# Substitutions in a minibinder against an archaeal DsrE family protein

The target was a DsrE family protein from Archaea.

Target sequence: MKVLFLIMAGRDLPGRLSAALAMAVNSLRASRYEDLKVIFFGPSEEYLGSLGGQDLENLRSLIDSGAVDSACVSVAEKLGVKEKLSALGLKLYPAGEALSKYVNSGYQVISF

Starting binder sequence: SNISAREVDRFFDQLEREVREAGGSPGDLRAVALVRALARQNRDPDGLVQAFDQAAERIPDVKKAEDIFFRLFKEHFA

The predicted pose of the binder on its target:
């Protein structure tokens, strides 16, 4: 099964974001899915630049592995975080186009 | 892939205990009970996340339950 983690949880739900990052990293390491991709969309984009400790290490691991497709460019612009997200190594891209590409390619979406 | 019934029960027993200790509202506790019931239908980690989201659609204002749920979810199943 191919999966897309759509990670939206932000500052109001830090435990949900932390769980999503850990589950993505562990799922890649254990090869739980045929393929795993990550899109950051919405409130998460405001919070990623504030991560520390294990959450930051997990985010970096996902980005370095190539599992992260993108963060939404329109949200990043609206929140004023484009430079922060780019400095983390995130591609900025329209989320509607990225999401539809994966759904049309048979990915199951799991939202966080 | 599937989480055993025993692991699910331990998880939800701990979740209920911690929500009570944190001063969870009656809504928080109803959400925990509903997620436990929904999770019996699909015991993989994705199913537990979906079960929580289904319960949160029906029961408003469950942020305390949600925060504790995902912290424990990370510890047990991530």
């Amino acid at each position: 099964m191919k999966v897309l983690f759509l990670i939206m949880a932000g500052r109001d739900l830090p435990g949900r974001l932390s769980a999503a990052l850990a589950m993505a990293v562990n799922s890649l390491r254990a090869s739980r899915y045929e393929d795993l991709k990550v899109i950051f969309f919405g409130p998460s984009e405001e919070y990623l630049g504030s991560l520390g400790g294990q959450d930051l290490e997990n985010l970096r691991s996902l980005i370095d592995s190539g599992a992260v497709d993108s963060a939404c460019v329109s949200v990043a612009e609206k929140l004023g975080v484009k430079e922060k997200l780019s400095a983390l190594g995130l591609k900025l891209y329209p989320a509607g186009e990225a999401l539809s590409k994966y759904v049309n390619s048979g990915y199951q979406v799991i939202s966080f | 892939s599937n989480i055993s019934a025993r692991e699910v029960d331990r998880f939800f027993d701990q979740l209920e205990r911690e929500v009570r200790e944190a001063g969870g509202s009656p809504g928080d506790l109803r959400a925990v009970a509903l997620v436990r019931a929904l999770a019996r239908q699909n015991r993989d980690p994705d199913g537990l996340v979906q079960a929580f989201d289904q319960a949160a659609e029906r029961i408003p204002d469950v942020k305390k339950a949600e925060d504790i749920f995902f912290r424990l979810f990370k510890e047990h199943f991530a």

Every structure and binding outcome described here came from computation, not from experiment.

## Histidine in place of Lys63

Histidine in place of Lys63, in the binder's fourth helix, came out about level with the starting design in the prediction. Neither version could be placed on the target with confidence, so there were no contacts to compare. The start remained the running best.

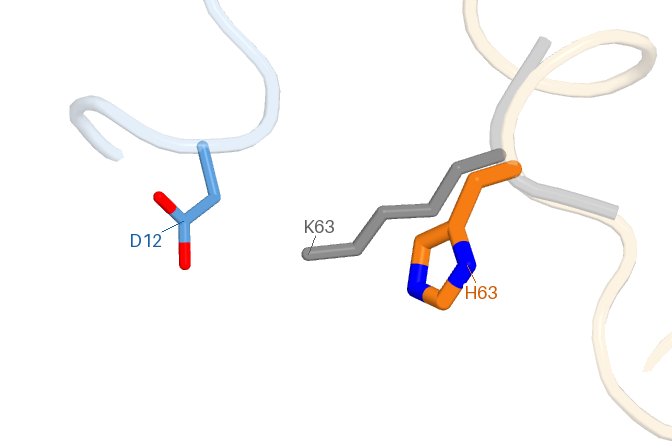
Histidine in place of binder Lys63 near target Asp12, with the old side chain gray, the new one orange and the target residue blue. These views use one predicted model apiece and draw its polar contacts as dashes; the text counts only contacts that most of the models share.

## Aspartate in place of Phe70, histidine in place of Lys74

Aspartate in place of Phe70 and histidine in place of Lys74, both in the fourth helix, were together predicted to be harmful. The pair removed an aromatic ring and made the helix more negative, but without a reliable pose, neither substitution could be singled out.

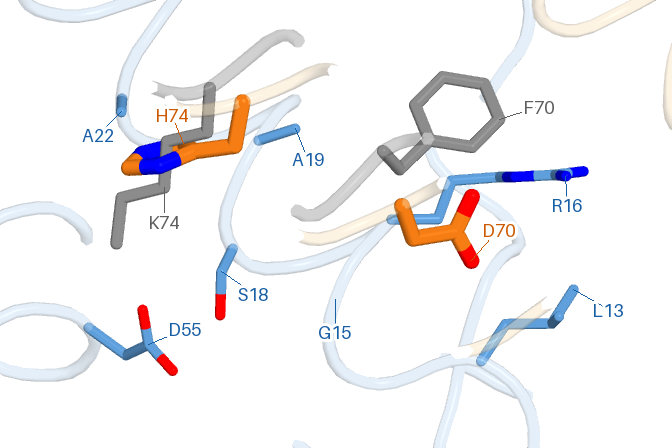
Binder Asp70 and His74 with target residues including Gly15, Arg16, Ser18, Ala19 and Ala22.

## Tryptophan in place of Glu66, serine in place of Phe70

The mutant with tryptophan in place of Glu66 and serine in place of Phe70 came out behind in the prediction. In effect, it moved aromatic bulk one turn along the fourth helix. Its placement stayed uncertain, leaving no contacts to explain the loss.

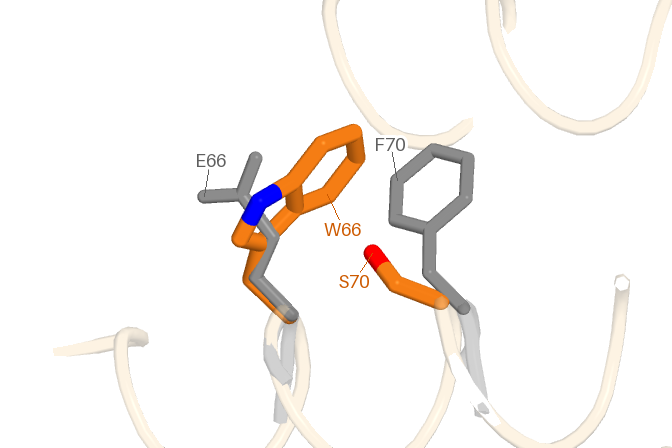
Binder Trp66 and Ser70, with the old binder laid onto the new pose.

## Glutamate in place of Arg40

Glutamate in place of Arg40 was predicted to be harmless but brought no gain. Reversing this charge in the second helix left the binding mode unresolved, and the substitution was not kept.

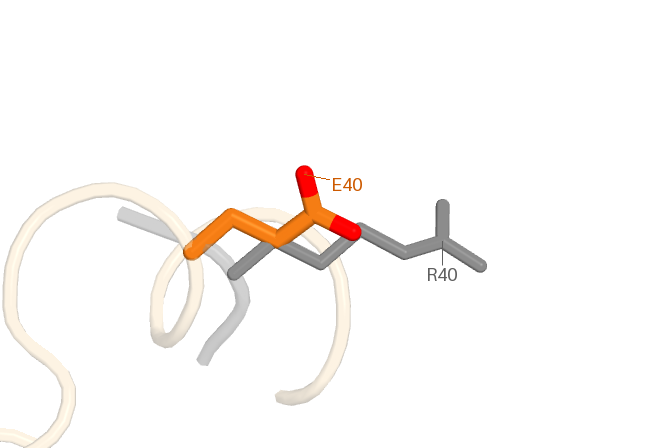
Glutamate in place of binder Arg40, with no target residue close enough to draw.

## Glutamine in place of Val49, glutamate in place of Phe70

With glutamine in place of Val49 in the third helix and glutamate in place of Phe70 in the fourth, the binder fell behind the start in the prediction. Making both side chains polar may have removed useful packing surface, though no dependable pose was available to show it.

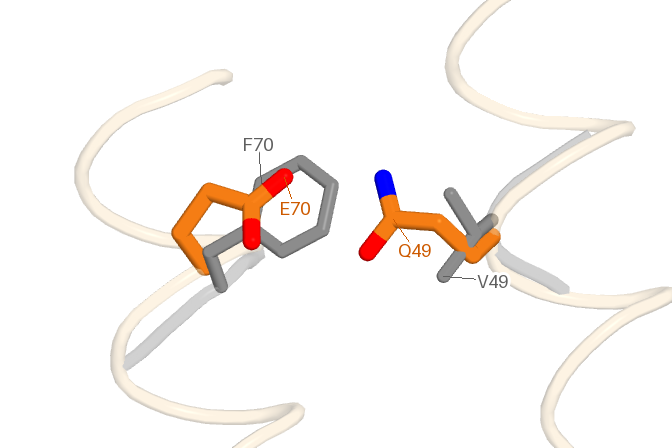
Binder Gln49 and Glu70, with the old binder superimposed on the new pose.

## Isoleucine in place of Asp46

Isoleucine in place of Asp46, in the third helix, was predicted to be helpful. The binder now took up a well-defined position, with Ile46 resting against target Met23 and Ile110. A carboxylate is costly to bury beside such nonpolar side chains, so a branched hydrocarbon probably suited the patch better. This mutant became the running best.

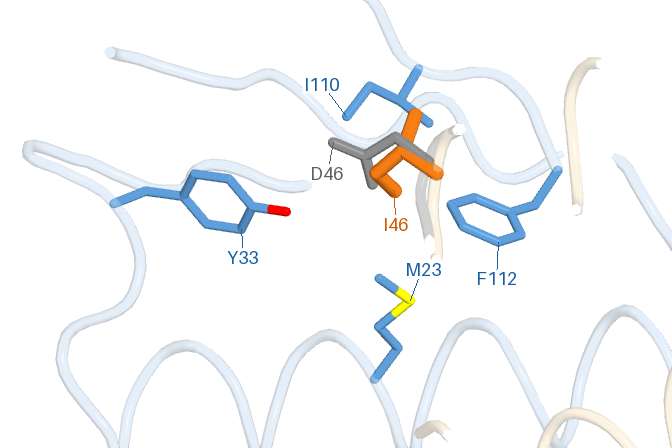
Isoleucine in place of binder Asp46, with target Met23, Tyr33, Ile110 and Phe112.

## Leucine in place of Ala78

Leucine in place of Ala78, at the binder's C-terminus, came out far behind the running best in the prediction. The alanine had nestled against target Ala22 and Met23, with backbone hydrogen bonds to target Asn26 and Arg32. With leucine the pose became uncertain, suggesting that the larger side chain did not fit this arrangement.

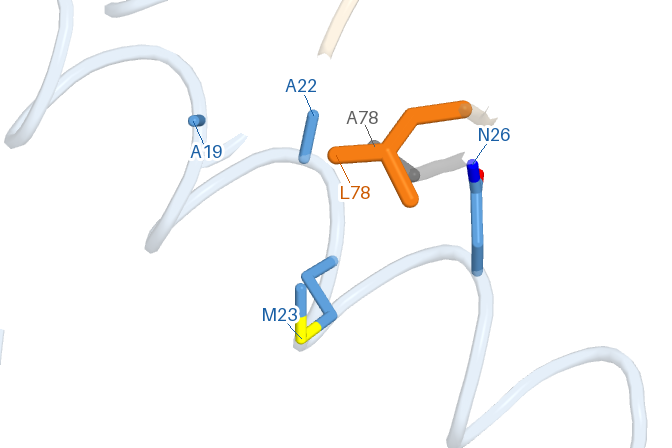
Leucine in place of binder Ala78, with target Ala19, Ala22, Met23 and Asn26.

## Leucine in place of Asp53

In the third helix, leucine in place of Asp53 was predicted to be very harmful. The aspartate had formed a salt bridge with target Arg16, whereas the mutant had no reliable placement. Leucine offers neither charge nor side-chain hydrogen bonds, and probably deprived the arginine of a polar partner.

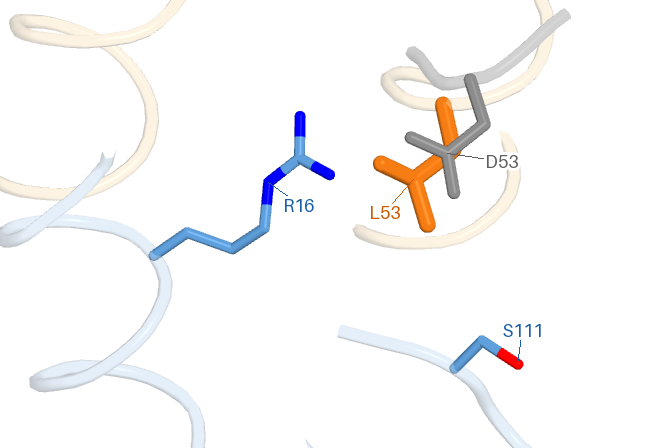
Leucine in place of binder Asp53, beside target Arg16 and Ser111.

## Valine in place of Phe70

Valine in place of Phe70 put the binder far behind in the prediction. The ring had lain against target Gly15 and Arg16, and without it the complex was no longer well defined. Valine is also hydrophobic, so the site seemed to need the reach or flat face of phenylalanine.

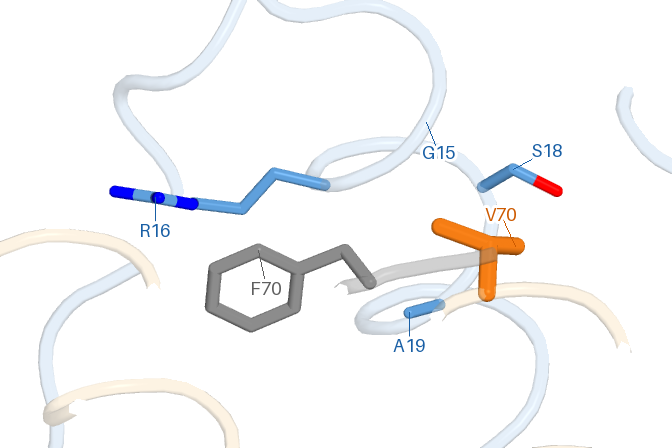
Valine in place of binder Phe70, with target Gly15, Arg16, Ser18 and Ala19.

## Glutamine in place of Arg58

Glutamine in place of Arg58, in the third helix, made little difference to the prediction. Neither side chain kept up a contact with the target, which likely explained why the charge was dispensable. The running best retained arginine.

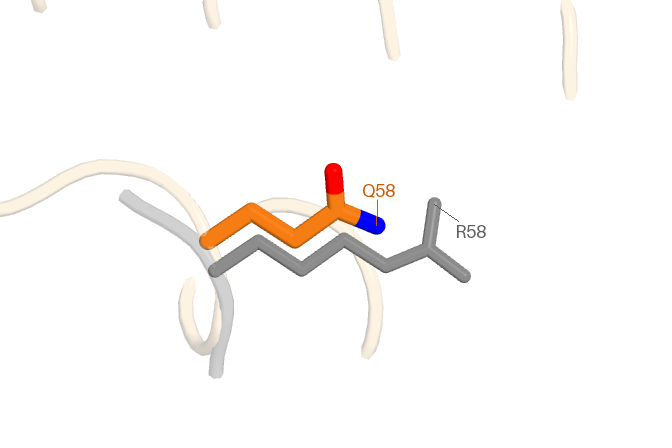
Glutamine in place of binder Arg58, with no target residue within drawing range.

## Methionine in place of Leu29

Methionine in place of Leu29 was predicted to be harmless, with no advantage. One nonpolar side chain replaced another in the second helix, and neither engaged the target consistently. Leucine stayed.

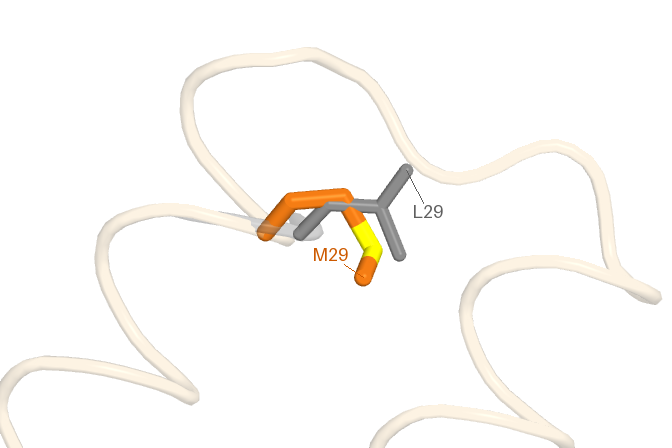
Methionine in place of binder Leu29, with no target residue near enough to show.

## Lysine in place of Glu66, valine in place of Phe70

Combining lysine in place of Glu66 with valine in place of Phe70 was predicted to be very harmful. Binder Glu66 had touched target Leu13 and formed a salt bridge with target Arg16, while the Phe70 ring had covered target Gly15 and Arg16. The mutant could not be placed reliably. Lysine may have repelled the arginine, but valine alone had already caused a large loss, so the cost of the charge reversal was unknown.

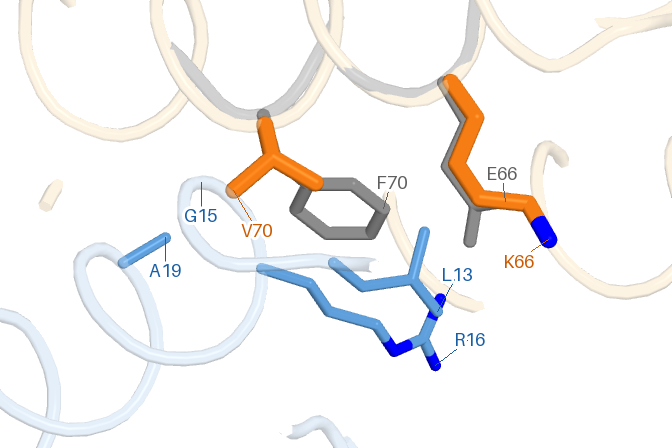
Binder Lys66 and Val70 laid onto the earlier pose, with target Leu13, Gly15, Arg16 and Ala19.

## Histidine in place of Val49

Histidine in place of Val49 came out behind in the prediction. Valine had packed against target Phe112 from the third helix. Histidine kept that contact and added hydrogen bonds to target Arg16 and the backbone of target Ser111, so the contacts did not explain the loss. Burying a larger, polar ring may have cost more than those bonds returned.

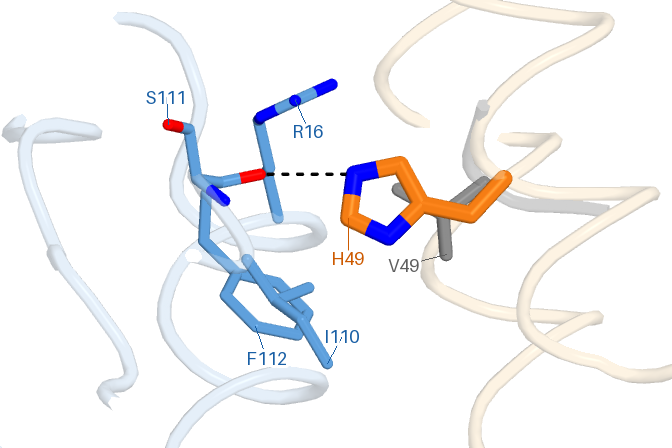
Histidine in place of binder Val49, with target Arg16, Ile110, Ser111 and Phe112.

## Tryptophan in place of Pro45, leucine in place of Phe70

Tryptophan in place of Pro45 and leucine in place of Phe70 left the mutant far behind in the prediction. Proline, at the start of the third helix, had only grazed target Met23, and phenylalanine had met target Gly15 and Arg16. No trustworthy pose remained. The bulk of tryptophan, the loss of the phenyl ring or both could have been responsible.

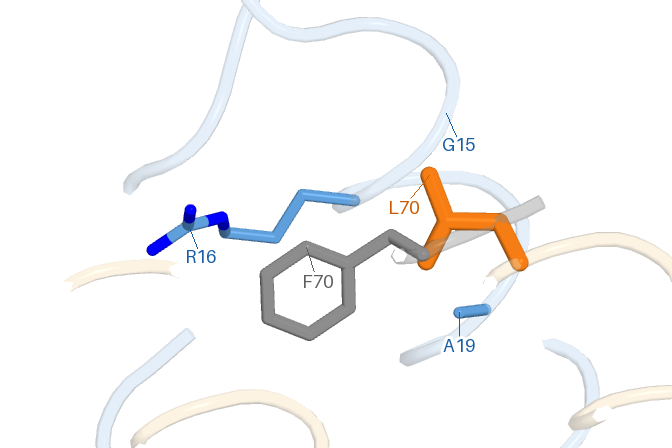
Leucine in place of binder Phe70, with target Gly15, Arg16 and Ala19.

## Asparagine in place of Asp53

Asparagine in place of Asp53 came out far ahead in the prediction. The salt bridge to target Arg16 became a hydrogen bond, and the new side chain also bonded to the backbone of target Ser111. Elsewhere, binder Ile46 gained packing against target Tyr33.

Unlike aspartate, asparagine can donate as well as accept hydrogen bonds through its side chain, which plausibly let it link the target's helix and strand. That reading also fitted the poor result with leucine, which can do neither. The running best now carried Ile46 and Asn53.

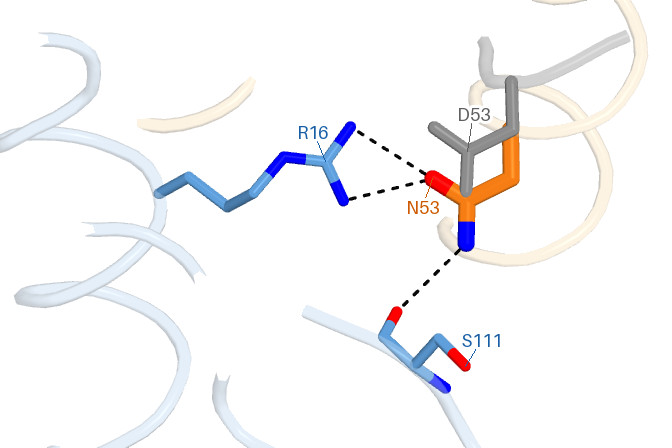
Asparagine in place of binder Asp53, beside target Arg16 and Ser111.

## Glutamine in place of Ala78

Glutamine in place of Ala78 was predicted to be very harmful. It still touched target Ala22, but lost alanine's packing against target Met23 and the backbone hydrogen bonds to target Asn26 and Arg32. A new contact between binder Gln50 and target Ile110 did not make up the difference. The longer side chain probably displaced the terminus.

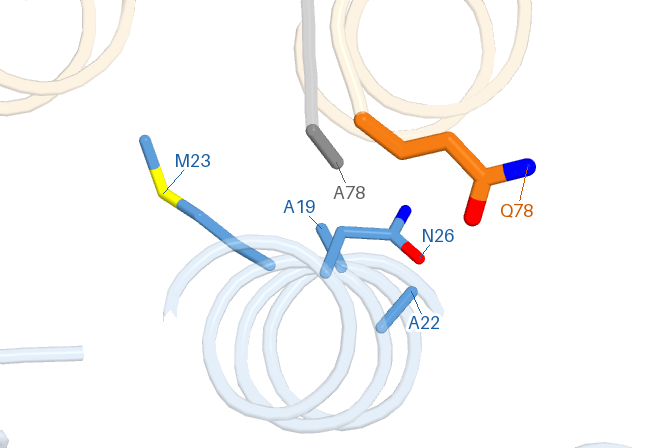
Glutamine in place of binder Ala78, with target Ala19, Ala22, Met23 and Asn26.

## Isoleucine in place of Ala78

The mutant with isoleucine in place of Ala78 came out far behind in the prediction. Its side chain spread over target Ala19, Ala22, Met23 and Asn26, but the terminal backbone hydrogen bonds were gone. Binder Ile46 picked up contacts with target Phe5 and Met23, and binder Gln50 with target Ile110, while binder Pro45 lost target Met23.

Leucine, glutamine and isoleucine had all fared badly here despite differing in polarity. Size was the likely common cause, with alanine small enough to let the backbone reach its partners.

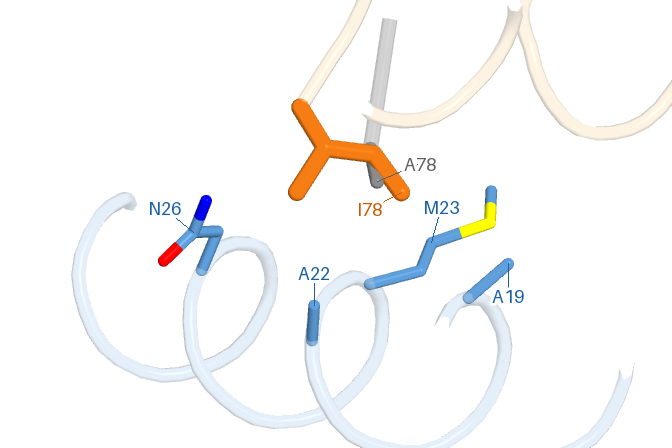
Isoleucine in place of binder Ala78, with target Ala19, Ala22, Met23 and Asn26.

## Asparagine in place of Lys63, glutamate in place of Phe70

Together, asparagine in place of Lys63 and glutamate in place of Phe70 were predicted to be very harmful. In the running best, the lysine hydrogen-bonded to the backbone of target Asp12, and the phenylalanine lay against target Arg16 and Ala19. The mutant's position was unresolved. Losing the ring was a plausible cause, although the shorter side chain at binder position 63 may have contributed.

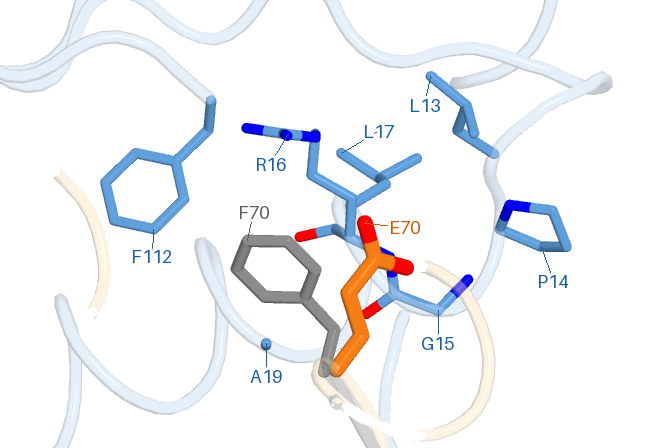
Binder Glu70 laid onto the earlier pose, with target residues including Gly15, Arg16, Ala19 and Phe112.

## Threonine in place of Asp44, aspartate in place of Glu66

Threonine in place of Asp44 and aspartate in place of Glu66 were jointly predicted to be helpful. Binder position 44, in the loop before the third helix, had no lasting target contact in either form. Binder Asp66 kept glutamate's packing against target Leu13 and its salt bridge with target Arg16. The contacts therefore did not account for the gain, and neither substitution was tested alone. Both were carried forward.

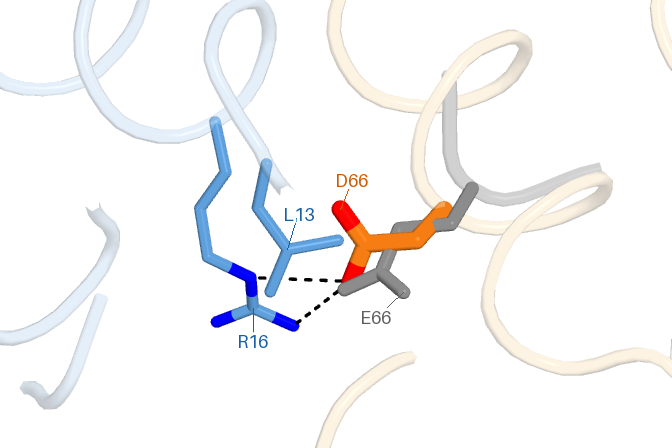
Aspartate in place of binder Glu66, with target Leu13 and Arg16.

## The design with Thr44, Ile46, Asn53 and Asp66

The best design overall combined these four substitutions. It came out far ahead of the start in the prediction and had a confidently modelled interface.

Final binder sequence: SNISAREVDRFFDQLEREVREAGGSPGDLRAVALVRALARQNRTPIGLVQAFNQAAERIPDVKKADDIFFRLFKEHFA

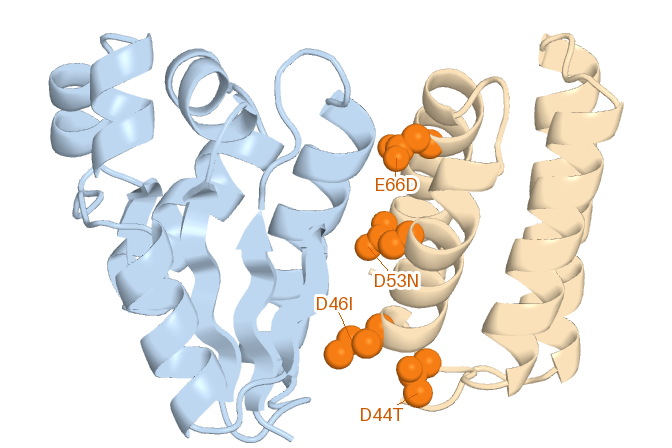
The whole final complex, with the target pale blue, the binder pale orange and the side chains that differ from the start as orange spheres.

## What the predictions favored against this target

The binder's third and fourth helices and its C-terminus carried the modelled interface. Early in the third helix, the predictions favored nonpolar side chains: Ile46 against target Tyr33 and Ile110, and Val49 against target Phe112. Beside them, binder Pro45 rested on target Met23.

Around target Arg16, the favored arrangement was a neutral amide at binder position 53 that also reached the target Ser111 backbone, an acid at 66 for the salt bridge, and phenylalanine at 70. In the final design, that ring also met target Ala19 and Phe112. Every mutant lacking it fell behind, although only valine was tested alone.

Binder Lys63 bonded to the backbone of target Asp12, binder Phe73 packed against target Met23, and binder Lys74 hydrogen-bonded to target Ser18 while lying along target Ala19 and Ala22. The mutants did not establish whether these side chains were required. At the terminus, the predictions clearly favored a small alanine, with its backbone bonded to target Asn26 and Arg32.

The changes to avoid were a bulkier residue at binder position 78, aspartate at 46, histidine at 49, leucine at 53 and loss of the ring at 70. Substitutions at 29 and 58, which lacked steady target contacts, mattered little. Added contacts at 49 and 78 did not improve predicted binding, so matching each site's size and polarity appeared to be the better guide.